Side-chain swaps in an antibody Fv against Immunity protein 53

An arginine on one helix marks the site studied here on Immunity protein 53 from Actinomycetes, shown as what may be a single domain. Around it lie helical hydrophobic residues, aromatic side chains on strands and a glycine- and proline-bearing loop. Structures and outcomes alike come from computer prediction, with nothing measured in an assay.

Target: MNAESITELLRAVGIPNGIVSIGVEADNTWCLLRDSDGDGWEVFWREQGNRYDWARFTSETVACHYLFGRLTWSQVVRGVVGVLEQGERGVVDEAVRRQG

Starting Fv: VH: QVQLVQSGAEVKKPGASVKVSCKASGYTFTFDVIHWVRQAPGQGLEWMGWIIIYNGKTNYTQMFQGRVTMTRDTSISTAYMEVSRLRSDDTAVYYCARENFFPFSRFHLDVWGKGTTVTVSS VL: QSALTQPPSASGSPGQSVTISCTGTSSDDGTLLFVSWYQQHPGKAPKLMIYEASKRPSGVPDRFSGSKSGNTASLTVSGLQAEDEADYYCSSYALGGKIVFGGGTKLTVL

Predicted starting complex, target first:
């Protein structure tokens, strides 16, 4: 999972694309940016020009996994994402099978 | 300013339906979760359910299953709650409330509408 | 009957501290996972005072504090003032996406 693929994977678990901003800082989004030195990655929520829950990672993959976990946790608590019943198929399972 | 503006008071007869609106302003509505909470006269707060705005998914308390419908229109930043087959014990103030979505906890109601009084009398 | 139990009333004199309890049941709905406290003055909408058991939103005075131990959450109002006279509700988020409110506590300032 990387900055190019994370948005599609988030949408697959019910997180809309507009809640995340990749490469560009924007209000009312979770931002995923390369830091000012270009050798790391920053993740934070931005609201009214302020940055909240700021975190920095040296790995793009780690930053993406952090953001993914941060956003999908709520979908589990709301009961939107969970264990499939026997015989059910998930959206990701269908996508993987088709590309397969 | 972030606020939720609710429709005006309603008087209904038993067996009728009521639809209350909740218009959001001052923030991005599309990514919200809107909760509906009612309060009968002299009573406590009673959670009715929520709607996830971007996809329309709902979750209702069991007492209201089959009688409540929560919808939204993102083009006008408005959530709706409709209760059908009204009874006199549905007389209450009906609040809409926003779940704080980010950056911290997602499970508290940080902005409330002023409430809509619904009176059900024969 | 609520899965969250609050005393129906509490009281204190100006300048004192008052603690309001919120006790979950042993049932699934009484787990106290994400406890919030709301203040409600007569004729007004509820206002969030505490979230995640102990955190204050911006604009809420630091004399309001919250804690949780085991299956009991507590709201403490120190330096009690006349405007603190109101109804107070705890709430919890249950797994499966539902919210439960306590029955409410009327706080009287003597």
């Amino acid at each position: 999972m990387n900055a190019e693929s994370i948005t599609e994977l988030l949408r697959a678990v019910g997180i809309p694309n507009g809640i995340v901003s990749i490469g560009v800082e924007a209000d009312n989004t979770w931002c995923l940016l390369r830091d000012s030195d270009g050798d790391g990655w920053e993740v934070f929520w931005r609201e009214q020009g302020n940055r909240y829950d700021w975190a920095r990672f040296t790995s793009e993959t780690v930053a993406c996994h952090y953001l993914f976990g941060r956003l999908t946790w709520s979908q589990v608590v709301r009961g939107v994402v969970g264990v499939l019943e026997q015989g059910e198929r998930g959206v990701v399972d269908e996508a993987v099978r088709r590309q397969g | 300013q972030v606020q939720l503006v609710q429709s005006g008071a309603e008087v209904k007869k038993p067996g009728a339906s009521v639809k209350v609106s909740c218009k959001a302003s001052g923030y991005t509505f599309t990514f919200d979760v809107i909760h509906w909470v009612r309060q009968a006269p002299g009573q406590g707060l009673e959670w009715m359910g929520w709607i996830i705005i971007y996809n329309g998914k709902t979750n209702y308390t069991q007492m209201f299953q089959g009688r409540v419908t929560m919808t939204r229109d993102t083009s006008i930043s408005t959530a709706y709650m409709e209760v059908s087959r009204l009874r006199s014990d549905d007389t209450a103030v009906y609040y809409c409330a926003r779940e704080n979505f980010f950056p911290f906890s997602r499970f508290h109601l940080d902005v409330w509408g002023k409430g809509t009084t619904v009176t059900v009398s024969s | 009957q609520s899965a969250l139990t609050q005393p129906p009333s509490a009281s204190g004199s100006p300048g004192q501290s008052v603690t309001i309890s919120c006790t979950g049941t042993s049932s699934d709905d009484g787990t106290l996972l994400f406890v919030s406290w709301y203040q409600q003055h007569p004729g007004k909408a509820p206002k969030l005072m505490i979230y995640e058991a102990s955190k204050r939103p911006s604009g809420v005075p630091d004399r309001f504090s919250g804690s949780k131990s085991g299956n009991t959450a507590s709201l403490t109002v120190s330096g009690l003032q006349a405007e603190d006279e109101a109804d107070y509700y705890c709430s919890s988020y249950a797994l499966g996406g539902k919210i439960v409110f306590g029955g409410g506590t009327k706080l009287t300032v003597l």

H: and L: denote the binder's heavy and light chains, unprefixed residues are the target's, and numbering is sequential along each chain. Initially the arginine, R78, forms a salt bridge with H:E99 and lies against H:W50. Each mutant is built from and compared with the reference, the best design so far.

(1) Under H:Y54→M + H:P103→D + L:Y93→K, predicted binding is worse. In the reference, H:Y54 of CDR-H2 hydrogen-bonds to the G14 backbone, H:P103 of CDR-H3 rests on W45, and L:Y93 of CDR-L3 touches V77. The mutant cannot be placed reliably. Putting charges against hydrophobic partners may be costly, but no swap is isolated.

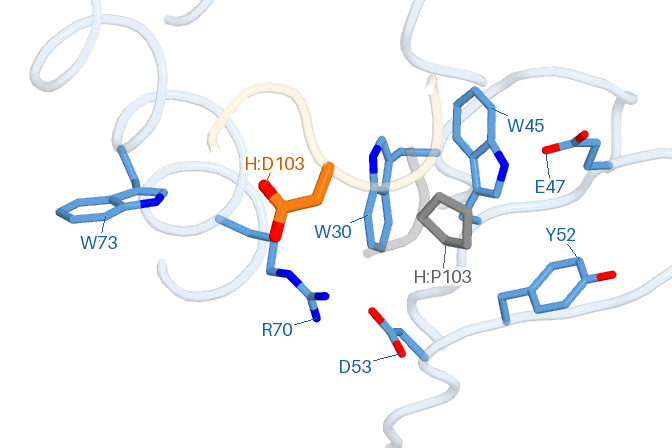
H:P103→D near W45, E47 and Y52, with the mutant laid onto the earlier pose; old side chains are gray, new ones orange and target residues blue. Only one of the repeated predictions is pictured each time, with dashes for its possible hydrogen bonds; only those that persist from model to model count as bonds in the text.

(2) When H:K57→R is introduced, modelled binding holds steady. Both long, basic side chains reach from CDR-H2 to V80, so the interface changes little. The reference keeps lysine.

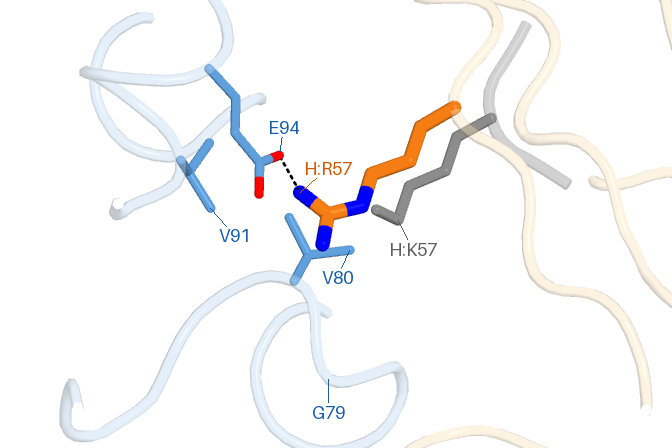
H:K57→R beside G79, V80, V91 and E94.

(3) The computed effect of H:K57→I + H:P103→S + H:F104→P is improved engagement. H:I57 only grazes V80, and H:S103 keeps the W45 contact. H:P104 gives up Y52, retains D53 and gains W30 and W45. Nearby, H:F101 reaches Q75, while H:F102 adds P16 and a backbone hydrogen bond to W30. Moving the proline along plausibly seats CDR-H3 better on the tryptophans, although the credit cannot be divided. This mutant becomes the reference.

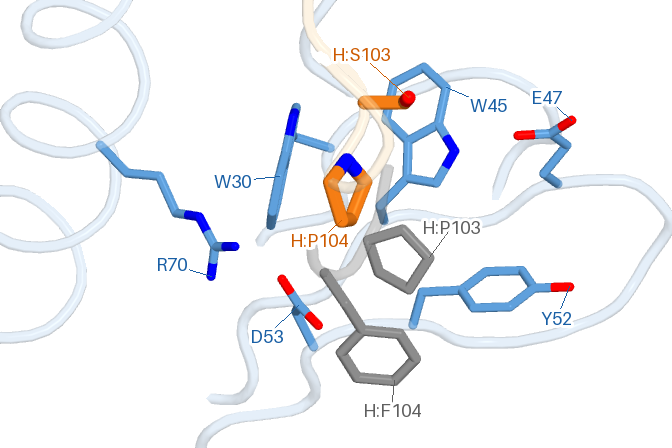
H:F104→P and H:P103→S with W30, W45, Y52 and D53.

(4) The H:Y54→R swap seems to hurt predicted binding. Arginine still touches P16 but loses the tyrosine's packing and hydrogen bond at G14, and H:F31 of CDR-H1 comes away from P16 and G18. A ring tipped with a hydroxyl appears to suit this loop better than a flexible cation does. Tyrosine stays.

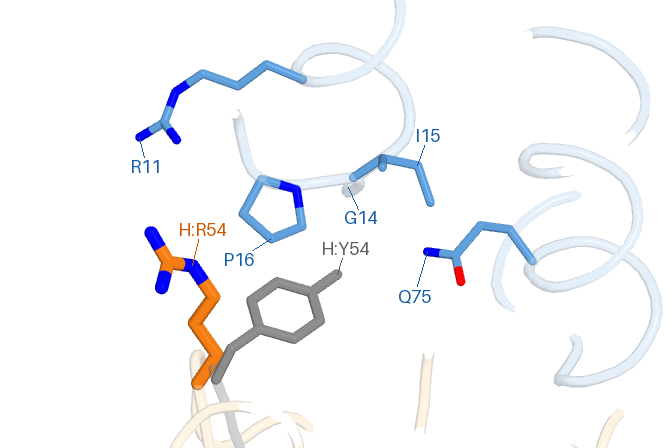
H:Y54→R near R11, G14, I15 and P16.

(5) For H:I52→E + H:N55→W + H:N100→F, the predicted effect is neutral. H:E52 loses the isoleucine's marginal contacts with R78 and V80, and H:F100 moves from the edge of R78 onto W45. Where H:N55 had no stable partner, tryptophan covers R11, G14, A95, V96 and Q99. It also hydrogen-bonds to the G14 backbone, while H:Y54 trades that bond for a backbone hydrogen bond with Q99. H:I57 gains V92 and A95. These contacts do not explain the absence of a gain, and the swaps are dropped.

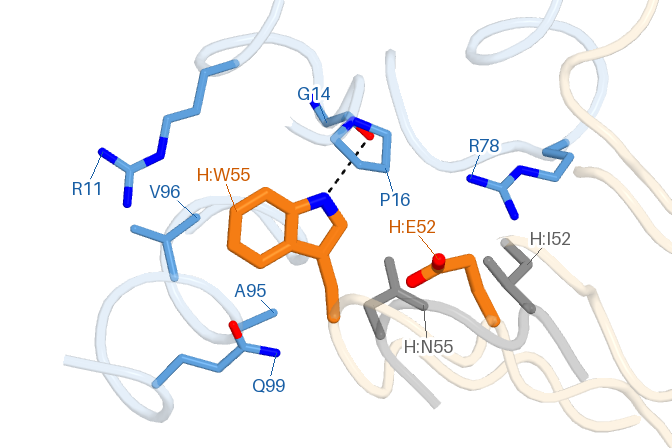
H:N55→W and H:I52→E with R11, G14, R78, A95, V96 and Q99.

(6) Under H:W50→F + H:P104→K + L:Y93→S, predicted binding is far worse, and no dependable pose emerges. In the reference, H:W50 of CDR-H2 skims R78, H:P104 sits on W30, W45 and D53, and L:Y93 meets V77. Smaller side chains by the helix and a flexible, charged replacement for proline could each contribute.

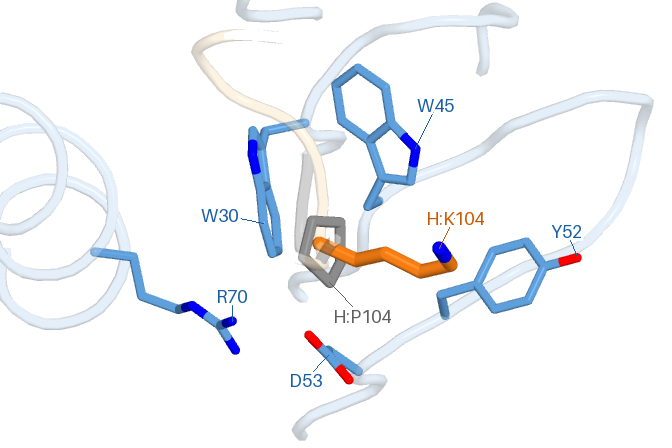
H:P104→K near W30, W45, Y52 and D53.

(7) With L:Y93→F, modelled binding is essentially unchanged. The tyrosine lies against V77, whereas phenylalanine only brushes R78. Neither the hydroxyl nor that V77 contact seems essential in this setting. The reference keeps tyrosine.

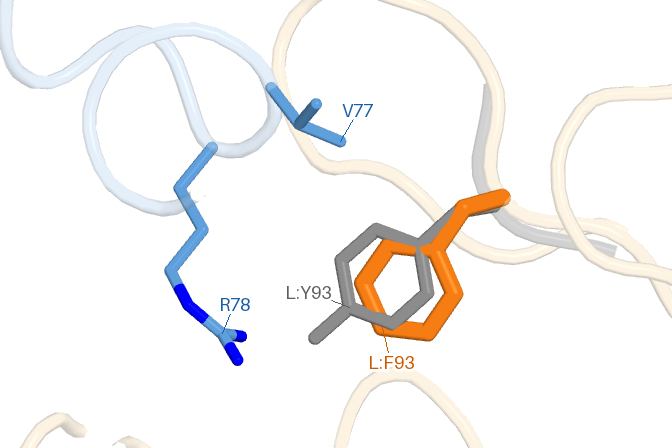
L:Y93→F beside V77 and R78.

(8) The computed effect of H:S103→F + L:G97→D is reduced engagement. H:F103 extends from W45 to E47 and Y52, and L:D97 in CDR-L3 forms a salt bridge with R78 in place of the glycine's backbone hydrogen bond with V77. The pose shifts: H:I52 gains R78, H:I57 gains V80 and H:N100 gains W45, but the hydrogen bonds from H:Y54 to G14 and H:R106 to S74 disappear. Relief of the like-charge approach between H:R106 and R70 does not compensate. One or both larger side chains may displace the Fv, and neither is kept.

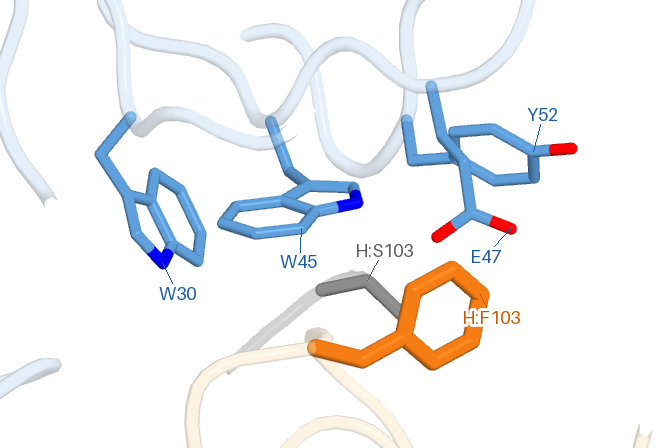
H:S103→F with W30, W45, E47 and Y52.

(9) The H:E99→W swap appears to hurt predicted binding severely, leaving no credible pose. It removes the CDR-H3 salt bridge with R78 and inserts a bulky, uncharged ring. Lost charge pairing is a likely cause, possibly compounded by crowding.

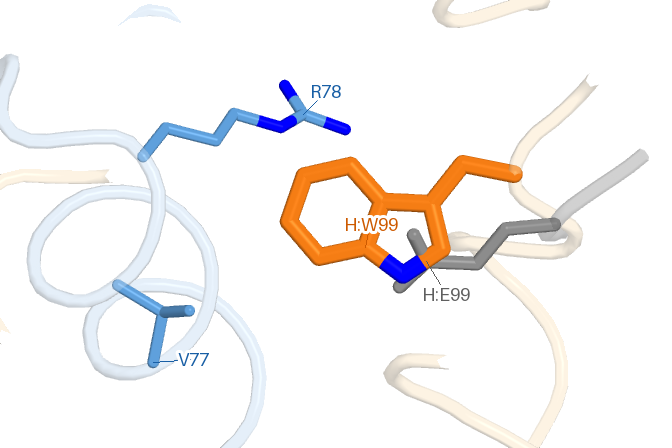
H:E99→W beside V77 and R78.

(10) For H:T28→Y + H:Y54→M + H:E99→Q, the predicted effect is strongly unfavorable, and the pose is unresolved. H:T28 of CDR-H1 has only a glancing contact with N28 in the reference. Methionine cannot reproduce the hydroxyl bond to G14, and glutamine keeps the shape of H:E99 without its charge. The result fits a need for an acid facing R78, though the accompanying swaps prevent a clean test.

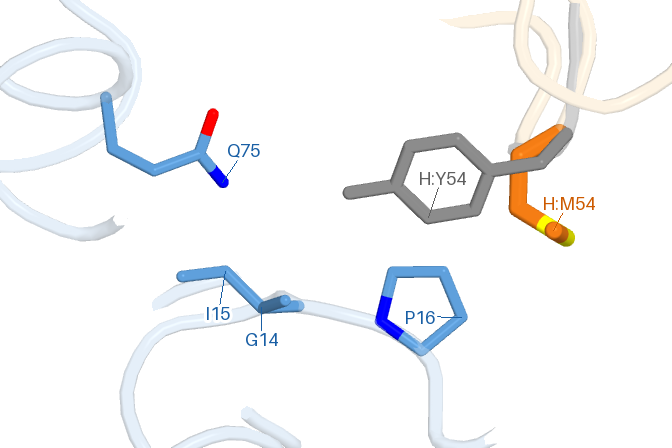
H:Y54→M near G14, I15 and P16, with the mutant laid onto the earlier pose.

(11) Under H:N100→K + H:R106→E, both in CDR-H3, predicted binding is better. H:N100 scarcely reaches R78, whereas lysine forms a salt bridge with E47. H:R106 sits close to the similarly charged R70; glutamate removes that repulsion, preserves the hydrogen bond to S74 and pairs with R78. Better charge matching probably outweighs the loss of L:F34 packing on V77, though the individual shares are unknown. Both swaps enter the reference.

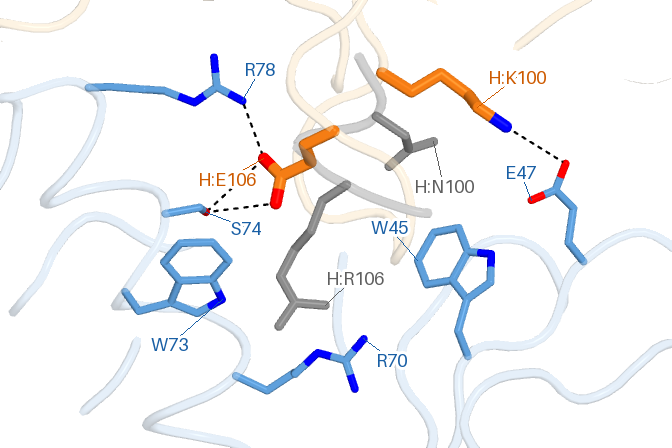
H:R106→E and H:N100→K with E47, R70, S74 and R78.

(12) When L:A94→L is introduced, modelled binding stays level. The CDR-L3 alanine has no consistent partner, and leucine merely grazes V77, while L:F34 regains that valine. The position seems too peripheral for added bulk to matter, and alanine remains.

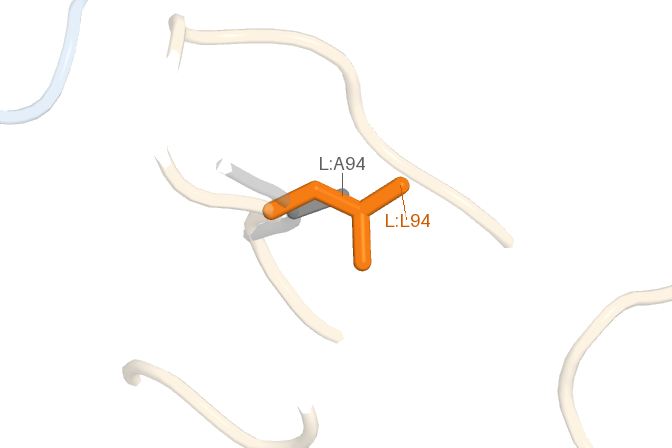
L:A94→L with the old binder laid onto the new pose and no target residue near enough to draw.

(13) The computed effect of H:F101→M is improved engagement. In CDR-H3, phenylalanine contacts Q75 and R78, while methionine keeps only R78. The contacts do not account for the gain, although a slimmer, flexible side chain may fit more easily against the helix. Methionine is carried forward.

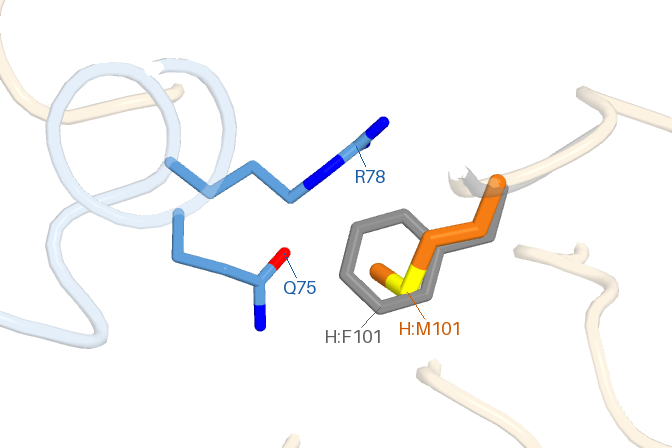
H:F101→M beside Q75 and R78.

(14) The combination H:Y54→F + H:I57→S + H:P104→V seems to hurt predicted binding. H:F54 stays on P16 but lacks the hydroxyl that bonds to G14, and H:S57 loses the isoleucine's hold on V80. H:V104 retains W30, W45 and D53, though without proline's backbone constraint. The CDR-H2 losses offer the most visible explanation, but no swap is separable, and none is kept.

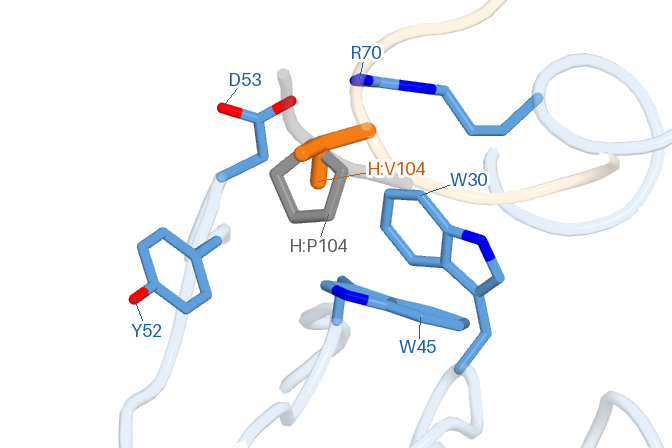
H:P104→V with W30, W45, Y52 and D53.

(15) For H:F31→Y + H:V33→A, both in CDR-H1, the predicted effect is neutral. Tyrosine covers P16, G18 and I19 just as phenylalanine does, and alanine gives up only a faint contact with R78. Either ring appears adequate on this nonpolar patch, and the reference is unchanged.

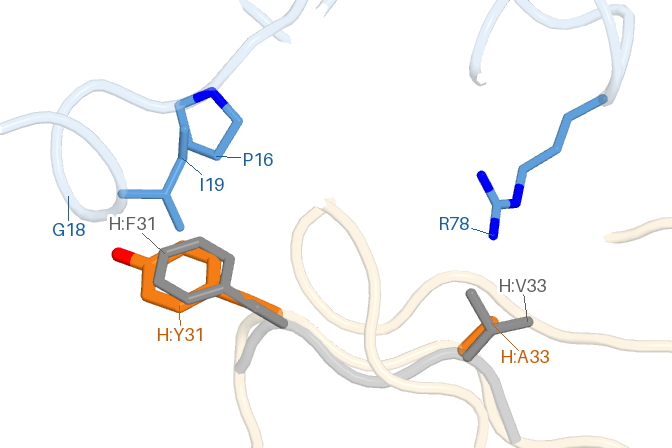
H:F31→Y and H:V33→A with P16, G18, I19 and R78.

The best design overall is mutant 13, which carries H:K57→I + H:N100→K + H:F101→M + H:P103→S + H:F104→P + H:R106→E. Its interface is modelled with confidence, and its predicted binding is far better than that of the starting Fv.

Final Fv: VH: QVQLVQSGAEVKKPGASVKVSCKASGYTFTFDVIHWVRQAPGQGLEWMGWIIIYNGITNYTQMFQGRVTMTRDTSISTAYMEVSRLRSDDTAVYYCAREKMFSPSEFHLDVWGKGTTVTVSS VL: QSALTQPPSASGSPGQSVTISCTGTSSDDGTLLFVSWYQQHPGKAPKLMIYEASKRPSGVPDRFSGSKSGNTASLTVSGLQAEDEADYYCSSYALGGKIVFGGGTKLTVL

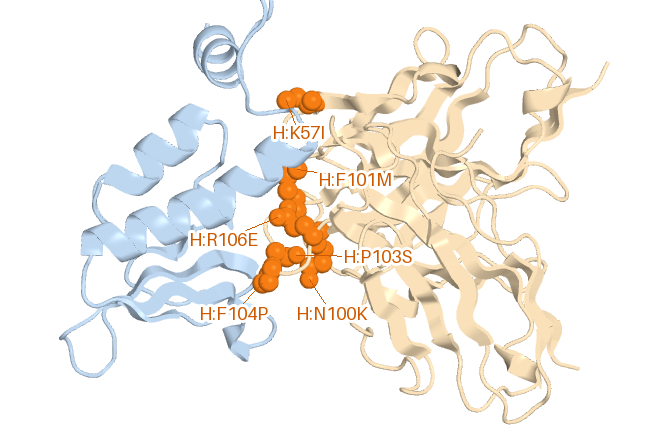
The final complex, with the target pale blue, the binder pale orange and side chains that differ from the start as orange spheres.

The predictions favor a binder that surrounds R78 with acids at H:99 and H:106 and packs against it with H:W50 and methionine at H:101. A lysine at H:100 complements E47. Compact residues at H:103 and H:104, here serine and proline, suit the W30 and W45 surface, while H:F102 supplies a ring against I15, P16, I19, L71 and Q75 and a backbone bond to W30.

Along the helix, the models place aromatics at H:107 and L:34 over W73 and V77, though neither position is varied. Glycine at L:97 bonds to the V77 backbone, and L:93 accepts tyrosine or phenylalanine. The G14 to I19 stretch favors tyrosine at H:54 and either ring at H:31, while V80 accepts a side chain with ample hydrocarbon at H:57.

The clearest predicted liabilities are replacing H:E99 with tryptophan and H:Y54 with arginine. Combined swaps also argue, less directly, against neutralizing H:99, removing the H:54 hydroxyl, keeping a positive charge at H:106, and adding bulk or charge at H:103, H:104 or L:97. Extra peripheral contact alone brings no predicted benefit.